# Mutating a nanobody against exodeoxyribonuclease 7 small subunit

Target, exodeoxyribonuclease 7 small subunit from Chloroflexota: MTNKNKSSFEAKIEKIEKIIDNLQSSQVGIDDSLILLEEAQNLAIECNKILSDAELKFSELREKFSSNDNLENH

Starting nanobody, numbered sequentially along the chain: EVQLVESGGGVVQPGGSLRLSCAASGFTFDLFSMAWYRQAAGIERELIASIDTVDTTDYVDSVKGRFTISRDNSENTMYLQMNSLRAEDTGLYYCARIRGPTKEPDYWGQGTLVTVSS

Predicted complex (target, then binder):
């Protein structure tokens, strides 16, 4: 079983792409089109949250390496 | 036309197992979240398990560890594997399609009856 967190990001991106393809290629009713568009927006928000968490972790690592490099001017 | 058709209900003894199926048609199945609800006598319909468009699942506490929701997008079918059944699991089990941002059901099946009795 693969790591759920990693496949979750990629799975969300793939689903967004499929939603967009479905909206572009079919004549669905306005109600279902709105539902699908809102689902794509929700997935995008979740993806942005994953990216923001990753950026925070990288910033914490960068600060640790900068602290090690900035061992005083003494 | 959106249709949801449940099957697999029946009579089973306590401790037994059943597998419910929900055959979906009339929409792009894998682009919608799906859920199972149940209704016991004298109680409103309650959400018991859900599965989203990326196969993330959620369960109410009373069925965790005993029930497993799954979906087969190539067959447009959702499943509920019910193990270690108890008398309190008796009720009508409904398949539902979930409206995205509100998380509310917008289409229901007819229900399939599960009776757990000795």
């Amino acid at each position: 079983m693969t790591n759920k967190n990693k496949s979750s990001f990629e799975a969300k991106i793939e689903k967004i792409e499929k939603i967009i393809d479905n909206l572009q290629s079919s004549q669905v009713g306005i109600d279902d089109s709105l539902i699908l568009l809102e689902e794509a927006q929700n997935l995008a928000i979740e993806c942005n949250k994953i990216l923001s968490d990753a950026e925070l972790k990288f910033s914490e690592l960068r600060e640790k390496f900068s602290s090690n490099d900035n061992l005083e001017n003494h | 036309e959106v249709q949801l058709v449940e099957s697999g209900g029946g009579v089973v003894q306590p401790g037994g197992s059943l597998r419910l199926s929900c055959a979906a048609s009339g929409f792009t199945f894998d682009l919608f979240s799906m859920a199972w609800y149940r209704q016991a006598a004298g109680i409103e319909r309650e959400l018991i398990a859900s599965i989203d468009t990326v196969d993330t699942t959620d369960y109410v506490d009373s069925v965790k560890g005993r029930f497993t929701i799954s979906r087969d997008n190539s067959e447009n079918t959702m499943y509920l594997q019910m193990n270690s059944l108890r008398a309190e699991d008796t009720g009508l089990y409904y398949c539902a399609r979930i409206r995205g941002p509100t998380k509310e059901p917008d289409y229901w099946g007819q229900g399939t009856l599960v009776t757990v009795s000795s």

All structures and effects on binding described here are computed predictions, plausible but not measured.

## Step 1: Pro101 to Val

Pro101, in the binder's CDR3 loop, rests against target Glu38. With valine in its place, predicted binding is weaker, and the starting design remains the running best. No reliable binding pose emerges, so contacts cannot explain the loss.

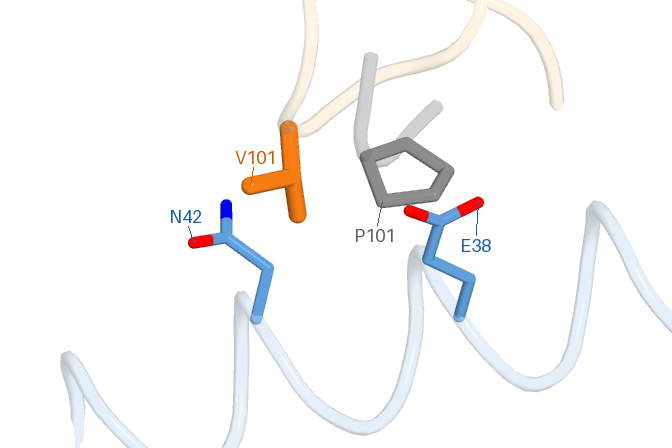
Pro101 to Val near target Glu38 and Asn42, with the old side chain gray, the new one orange and target residues blue. In every panel, a dashed line is a polar contact in that particular model; the text counts only contacts that most of the models share.

## Step 2: Ile98 to Val

Binder Ile98, also in CDR3, has no consistent contact with the target. Shortening it to valine is favored by the calculation, and this design becomes the running best. Val98 makes no steady contact either, so any benefit is probably indirect, perhaps through the shape of the loop.

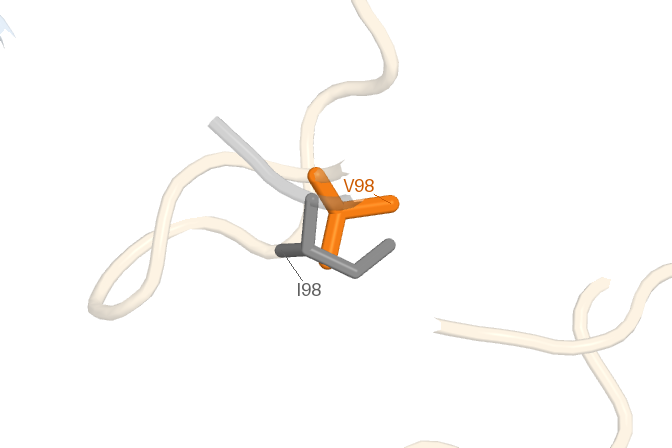
Ile98 to Val, with no target residue close enough to show.

## Step 3: Thr53 to Val and Pro101 to Val

In CDR2, binder Thr53 lies against target Lys15 and Glu39 and hydrogen bonds to the latter. In the running best, binder Pro101 touches target Glu38 and Asn42. Changing both to valine outperforms in silico, and both mutations are carried forward.

Val53 gives up the hydrogen bond but keeps both neighbors and adds target Leu43. Val101 retains only Asn42, while binder Arg99 gains contact with target Ile35. Exchanging threonine's hydroxyl for a methyl plausibly suits the nonpolar Leu43, but neither mutation is tested alone in this background, so the credit belongs to the pair.

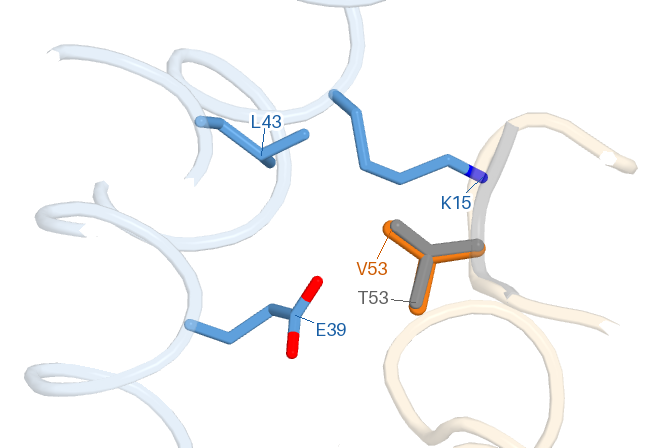
Thr53 to Val among target Lys15, Glu39 and Leu43.

## Step 4: Arg97 to Trp

Binder Arg97 in CDR3 forms a salt bridge with target Asp32. Tryptophan here ranks far worse and is discarded. The variant cannot be placed on the target with confidence, probably because a bulky, neutral ring cannot replace the charge pairing.

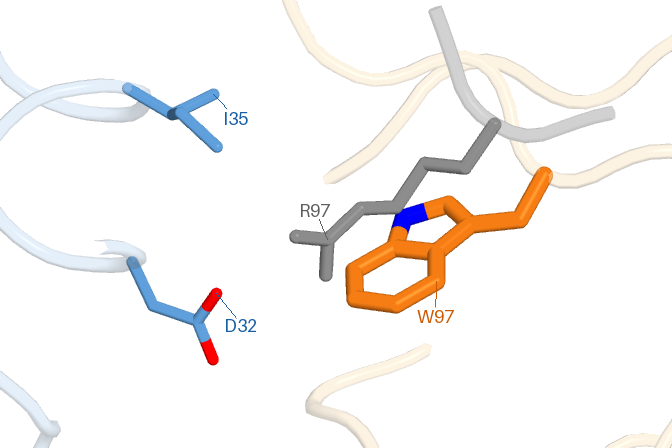
Arg97 to Trp beside target Asp32 and Ile35.

## Step 5: Leu31 to Val and Arg97 to Asn

Binder Leu31 in CDR1 nestles among target Lys18, Ile19, Asn22 and Leu36, while binder Arg97 pairs with target Asp32. The double mutation is strongly disfavored by the calculation and is dropped. It yields no dependable pose. Valine may be too short to fill leucine's space and asparagine lacks the charge, but their effects cannot be separated.

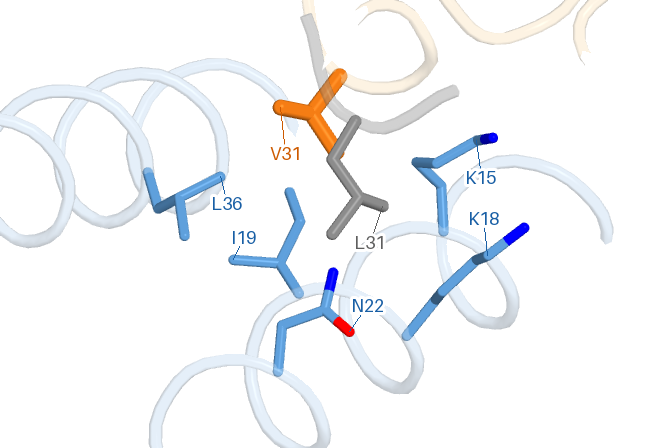
Leu31 to Val amid target Lys15, Lys18, Ile19, Asn22 and Leu36.

## Step 6: Lys103 to Arg

Binder Lys103 in CDR3 makes no lasting contact with the target. Arginine leaves predicted binding about the same, so lysine stays. The new side chain keeps the positive charge and likewise finds no regular partner.

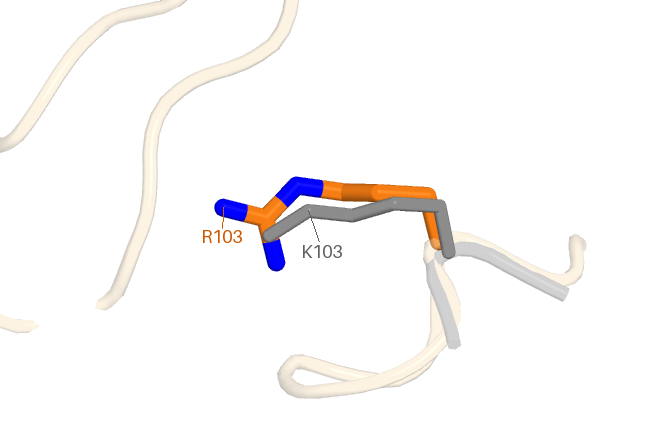
Lys103 to Arg, with no target residue in range.

## Step 7: Val53 to Phe

Binder Val53 sits against target Lys15, Glu39 and Leu43. Phenylalanine is expected to hurt binding greatly, and valine is kept. No convincing complex is predicted; the ring may be too large for this spot on the target's helices.

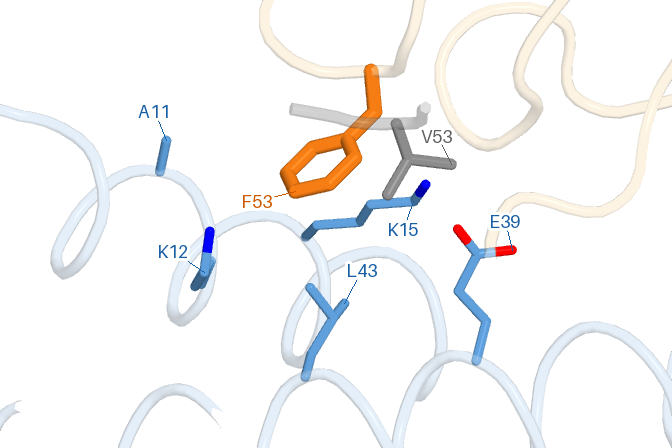
Val53 to Phe near target Ala11, Lys12, Lys15, Glu39 and Leu43.

## Step 8: Phe32 to Asn

In CDR1, binder Phe32 covers target Asp32, Ile35 and Leu36. The asparagine variant underperforms by a wide margin in silico and is set aside. Its placement is uncertain, but a small polar amide is presumably a poor cover for the hydrophobic Ile35 and Leu36.

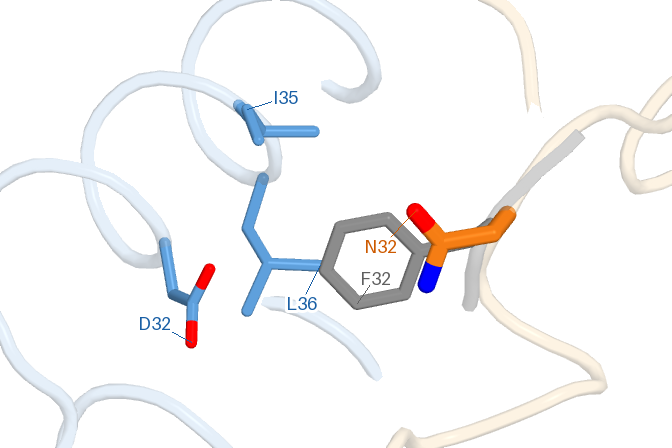
Phe32 to Asn facing target Asp32, Ile35 and Leu36.

## Step 9: Val53 to Asn

This mutation puts an amide where binder Val53 meets target Lys15, Glu39 and Leu43. It ranks worse, leaving the running best unchanged.

In the new pose, Asn53 instead touches target Lys18 and forms a backbone hydrogen bond with it. Binder Val54 loses target Ala11 and gains Lys15, and binder Gly100 gains a backbone hydrogen bond to target Glu39. These additions apparently do not repay the lost nonpolar packing.

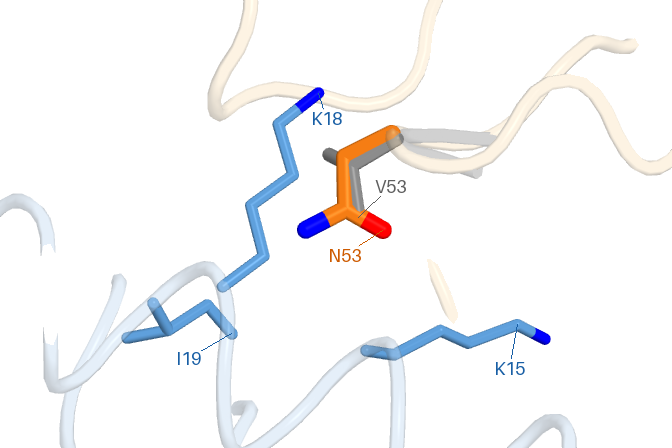
Val53 to Asn near target Lys15, Lys18 and Ile19, with the old binder laid onto the new pose.

## Step 10: Thr28 to Pro

Binder Thr28 in CDR1 hydrogen bonds to target Asn22. With proline, predicted binding is stronger, and the mutation joins the running best. Pro28 trades that bond for packing against the target's own Val28, in a loop. Its nonpolar ring suits a valine neighbor, and its restricted backbone may also steady CDR1.

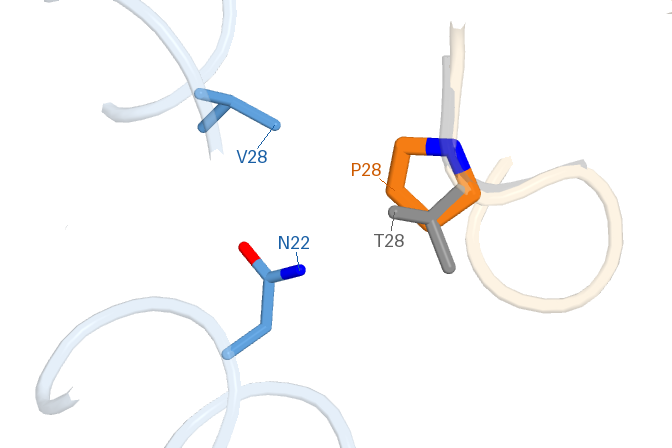
Thr28 to Pro beside target Asn22 and Val28.

## Step 11: Val54 to Ile

Binder Val54 in CDR2 leans on target Ala11 and Lys12. Isoleucine ranks about level and is not adopted. It touches the same residues, so its extra carbon seems to fit without adding anything useful.

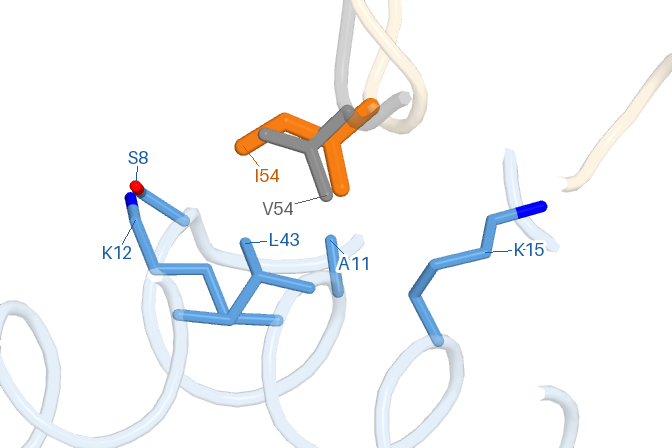
Val54 to Ile near target Ser8, Ala11, Lys12, Lys15 and Leu43.

## Step 12: Phe32 to Tyr

Tyrosine adds a hydroxyl to the binder ring that contacts target Asp32, Ile35 and Leu36. The calculation disfavors it, so phenylalanine remains. Tyr32 keeps Ile35 and Leu36 but loses Asp32, and binder Pro28 parts from target Val28. Accommodating the hydroxyl may shift CDR1 enough to loosen its fit.

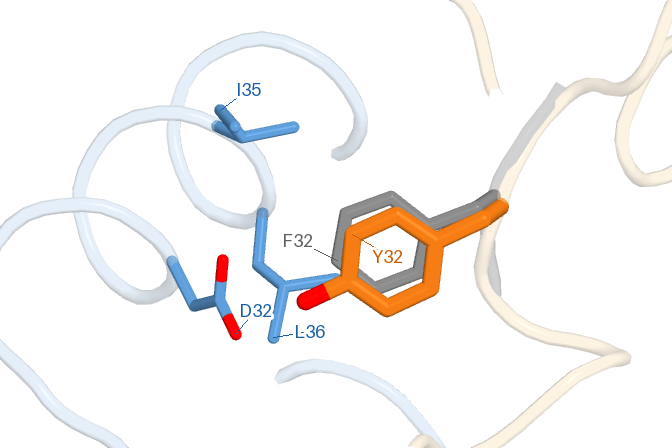
Phe32 to Tyr with target Asp32, Ile35 and Leu36.

## Step 13: Asp30 to Thr and Arg99 to Leu

Binder Asp30 in CDR1 forms salt bridges with target Lys15 and Lys18, plus a backbone hydrogen bond to Lys15. Binder Arg99 lies along target Ile35 and pairs with Glu38. Predicted binding is far weaker with both replaced, and neither mutation is kept. No trustworthy pose results. Lost charge pairing is a likely cause, though each mutation's share is unknown.

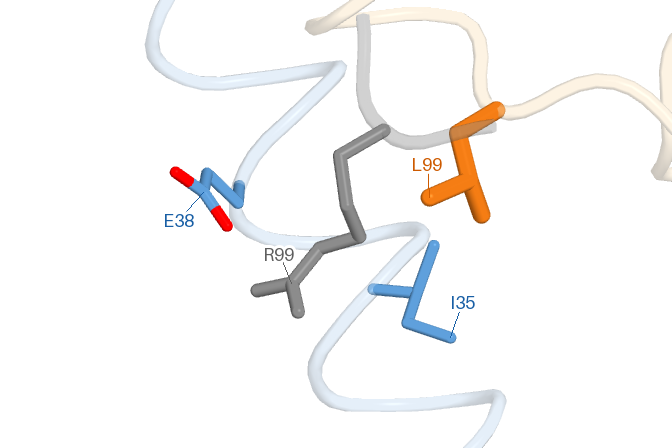
Arg99 to Leu beside target Ile35 and Glu38.

## Step 14: Phe32 to Leu and Thr56 to Asp

Binder Phe32 contacts target Asp32, Ile35 and Leu36, whereas Thr56 in CDR2 has no steady partner. Together the mutations rank far worse and are discarded.

Leu32 holds only Ile35 and Leu36, and Asp56 just grazes target Lys12. Binder Pro28 moves from target Val28 to Asn22 and Leu36. Target Glu39 loses binder Val53 but gains a hydrogen bond from binder Ser33, and binder Arg99 no longer rests on target Ile35. The interface seems to settle into a poorer fit, which cannot be assigned to either mutation alone.

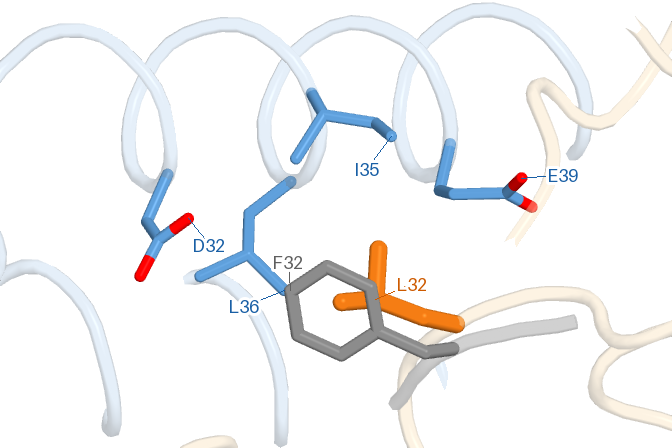
Phe32 to Leu near target Asp32, Ile35, Leu36 and Glu39.

## Step 15: Asp30 to Ile

Here binder Asp30, the partner of target Lys15 and Lys18, is changed on its own. Isoleucine underperforms severely in silico, and aspartate stays. The binding pose becomes uncertain, probably because a hydrocarbon side chain offers the lysines no opposite charge.

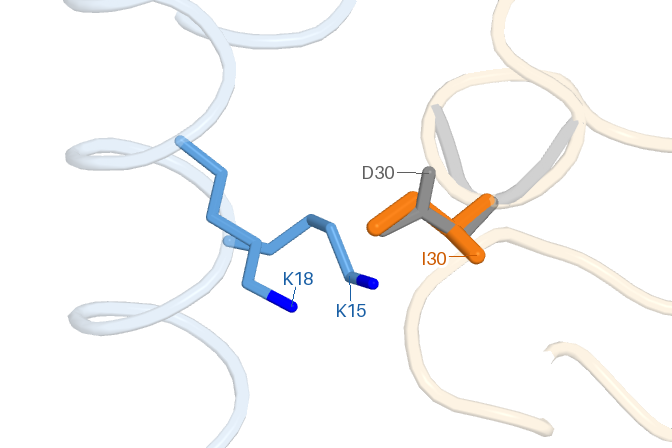
Asp30 to Ile near target Lys15 and Lys18, with the variant laid onto the earlier design's pose.

## Step 16: Asp30 to Glu

Glutamate lengthens the binder side chain that bridges target Lys15 and Lys18. Predicted binding is essentially unchanged, so the running best keeps aspartate. Glu30 preserves the salt bridges without the backbone hydrogen bond, suggesting that charge matters more here than exact length.

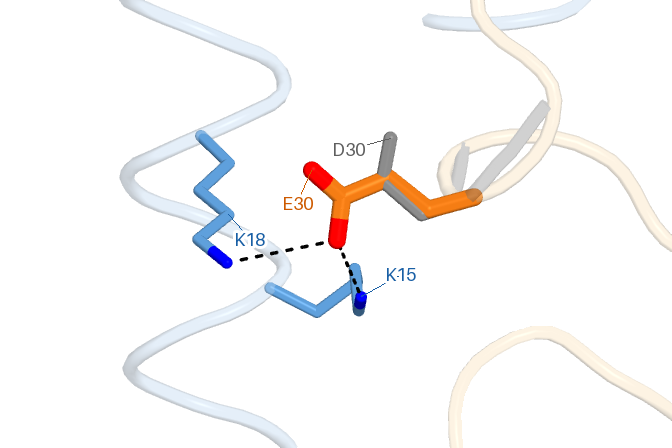
Asp30 to Glu with target Lys15 and Lys18.

## Step 17: Val53 to Ile and Val101 to Ala

Binder Val53 touches target Lys15, Glu39 and Leu43, and binder Val101 touches target Asn42. The pair of mutations ranks about the same and is not carried forward.

Ile53 keeps Lys15 and Leu43 but loses Glu39, which gains a backbone hydrogen bond from binder Gly100. Ala101 only brushes Glu39 and Asn42. Both mutations may be tolerated, or their effects may cancel.

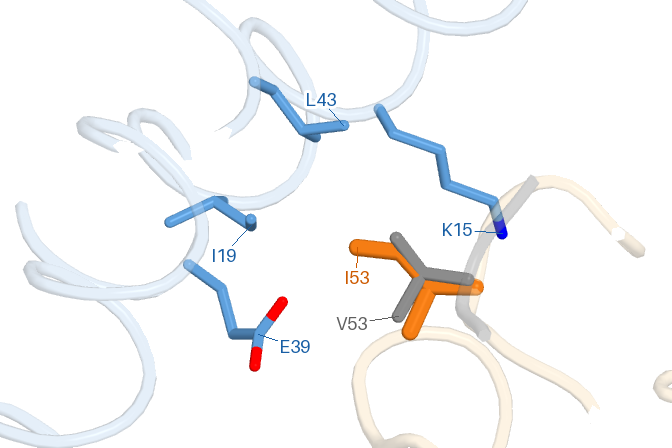
Val53 to Ile among target Lys15, Ile19, Glu39 and Leu43.

## Step 18: Thr56 to Ser

Binder Thr56 does not consistently engage the target. Serine is expected neither to help nor to hurt, and threonine is retained. Ser56 also lacks a stable contact, so the missing methyl probably matters little.

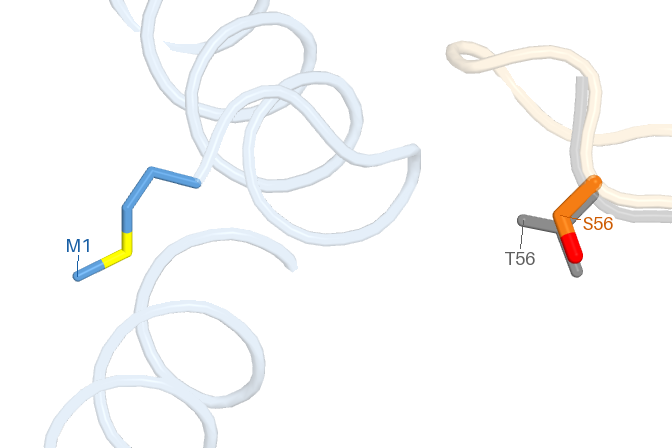
Thr56 to Ser with target Met1.

## Step 19: Val53 to Phe

Phenylalanine again replaces binder Val53 against target Lys15, Glu39 and Leu43, now with Pro28 in the binder. The calculation strongly disfavors it, and the running best stands. Once more no reliable pose appears, consistent with too little room for the ring.

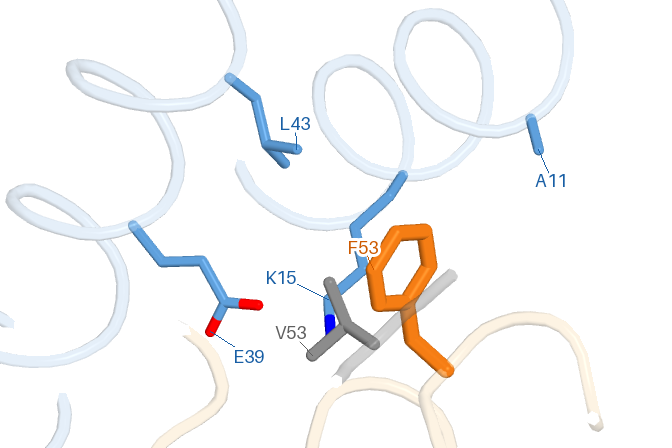
Val53 to Phe near target Ala11, Lys15, Glu39 and Leu43.

## The final design

The best design overall is the one from step 10: EVQLVESGGGVVQPGGSLRLSCAASGFPFDLFSMAWYRQAAGIERELIASIDVVDTTDYVDSVKGRFTISRDNSENTMYLQMNSLRAEDTGLYYCARVRGVTKEPDYWGQGTLVTVSS

It carries Thr28 to Pro, Thr53 to Val, Ile98 to Val and Pro101 to Val. It ranks far better than the starting nanobody, and its interface is predicted with confidence.

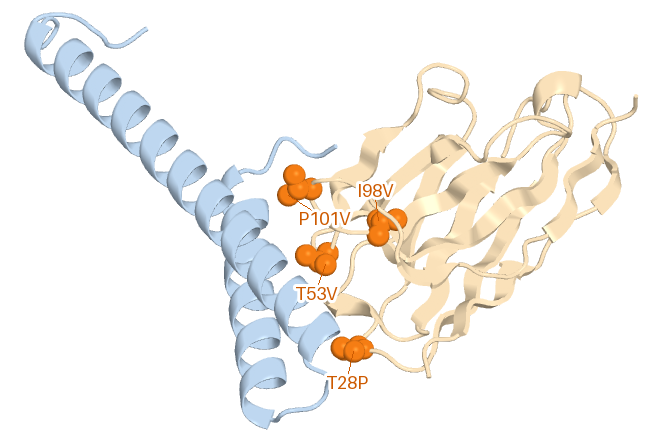
The final complex, with the target pale blue, the binder pale orange and side chains that differ from the start as orange spheres.

## What this target wants from a binder

The predictions favor a hydrophobic center flanked by matched charges. Binder Leu31 and Phe32 cover target Ile19, Ile35 and Leu36, with phenylalanine preferred over asparagine or tyrosine at position 32. Binder position 30 favors an acid, aspartate or glutamate, for target Lys15 and Lys18. Binder Arg97 and Arg99 supply positive charges for target Asp32 and Glu38. The case for Leu31 and Arg99 is less direct, since each is changed only alongside another residue.

Around this center, the predictions favor modest nonpolar side chains on the binder: proline at 28 against target Val28, valine or perhaps isoleucine at 53 against target Leu43, and either of those at 54 against target Ala11 and Lys12. Binder Val98 is favored without a steady contact, while Val101, on target Asn42, is favored only as part of a pair with Val53.

The changes to avoid, by these calculations, are removing the charge at binder position 30 or 97, making position 32 more polar, and putting an aromatic ring or an amide at 53. Conservative swaps at 56 and 103 are expected to make little difference.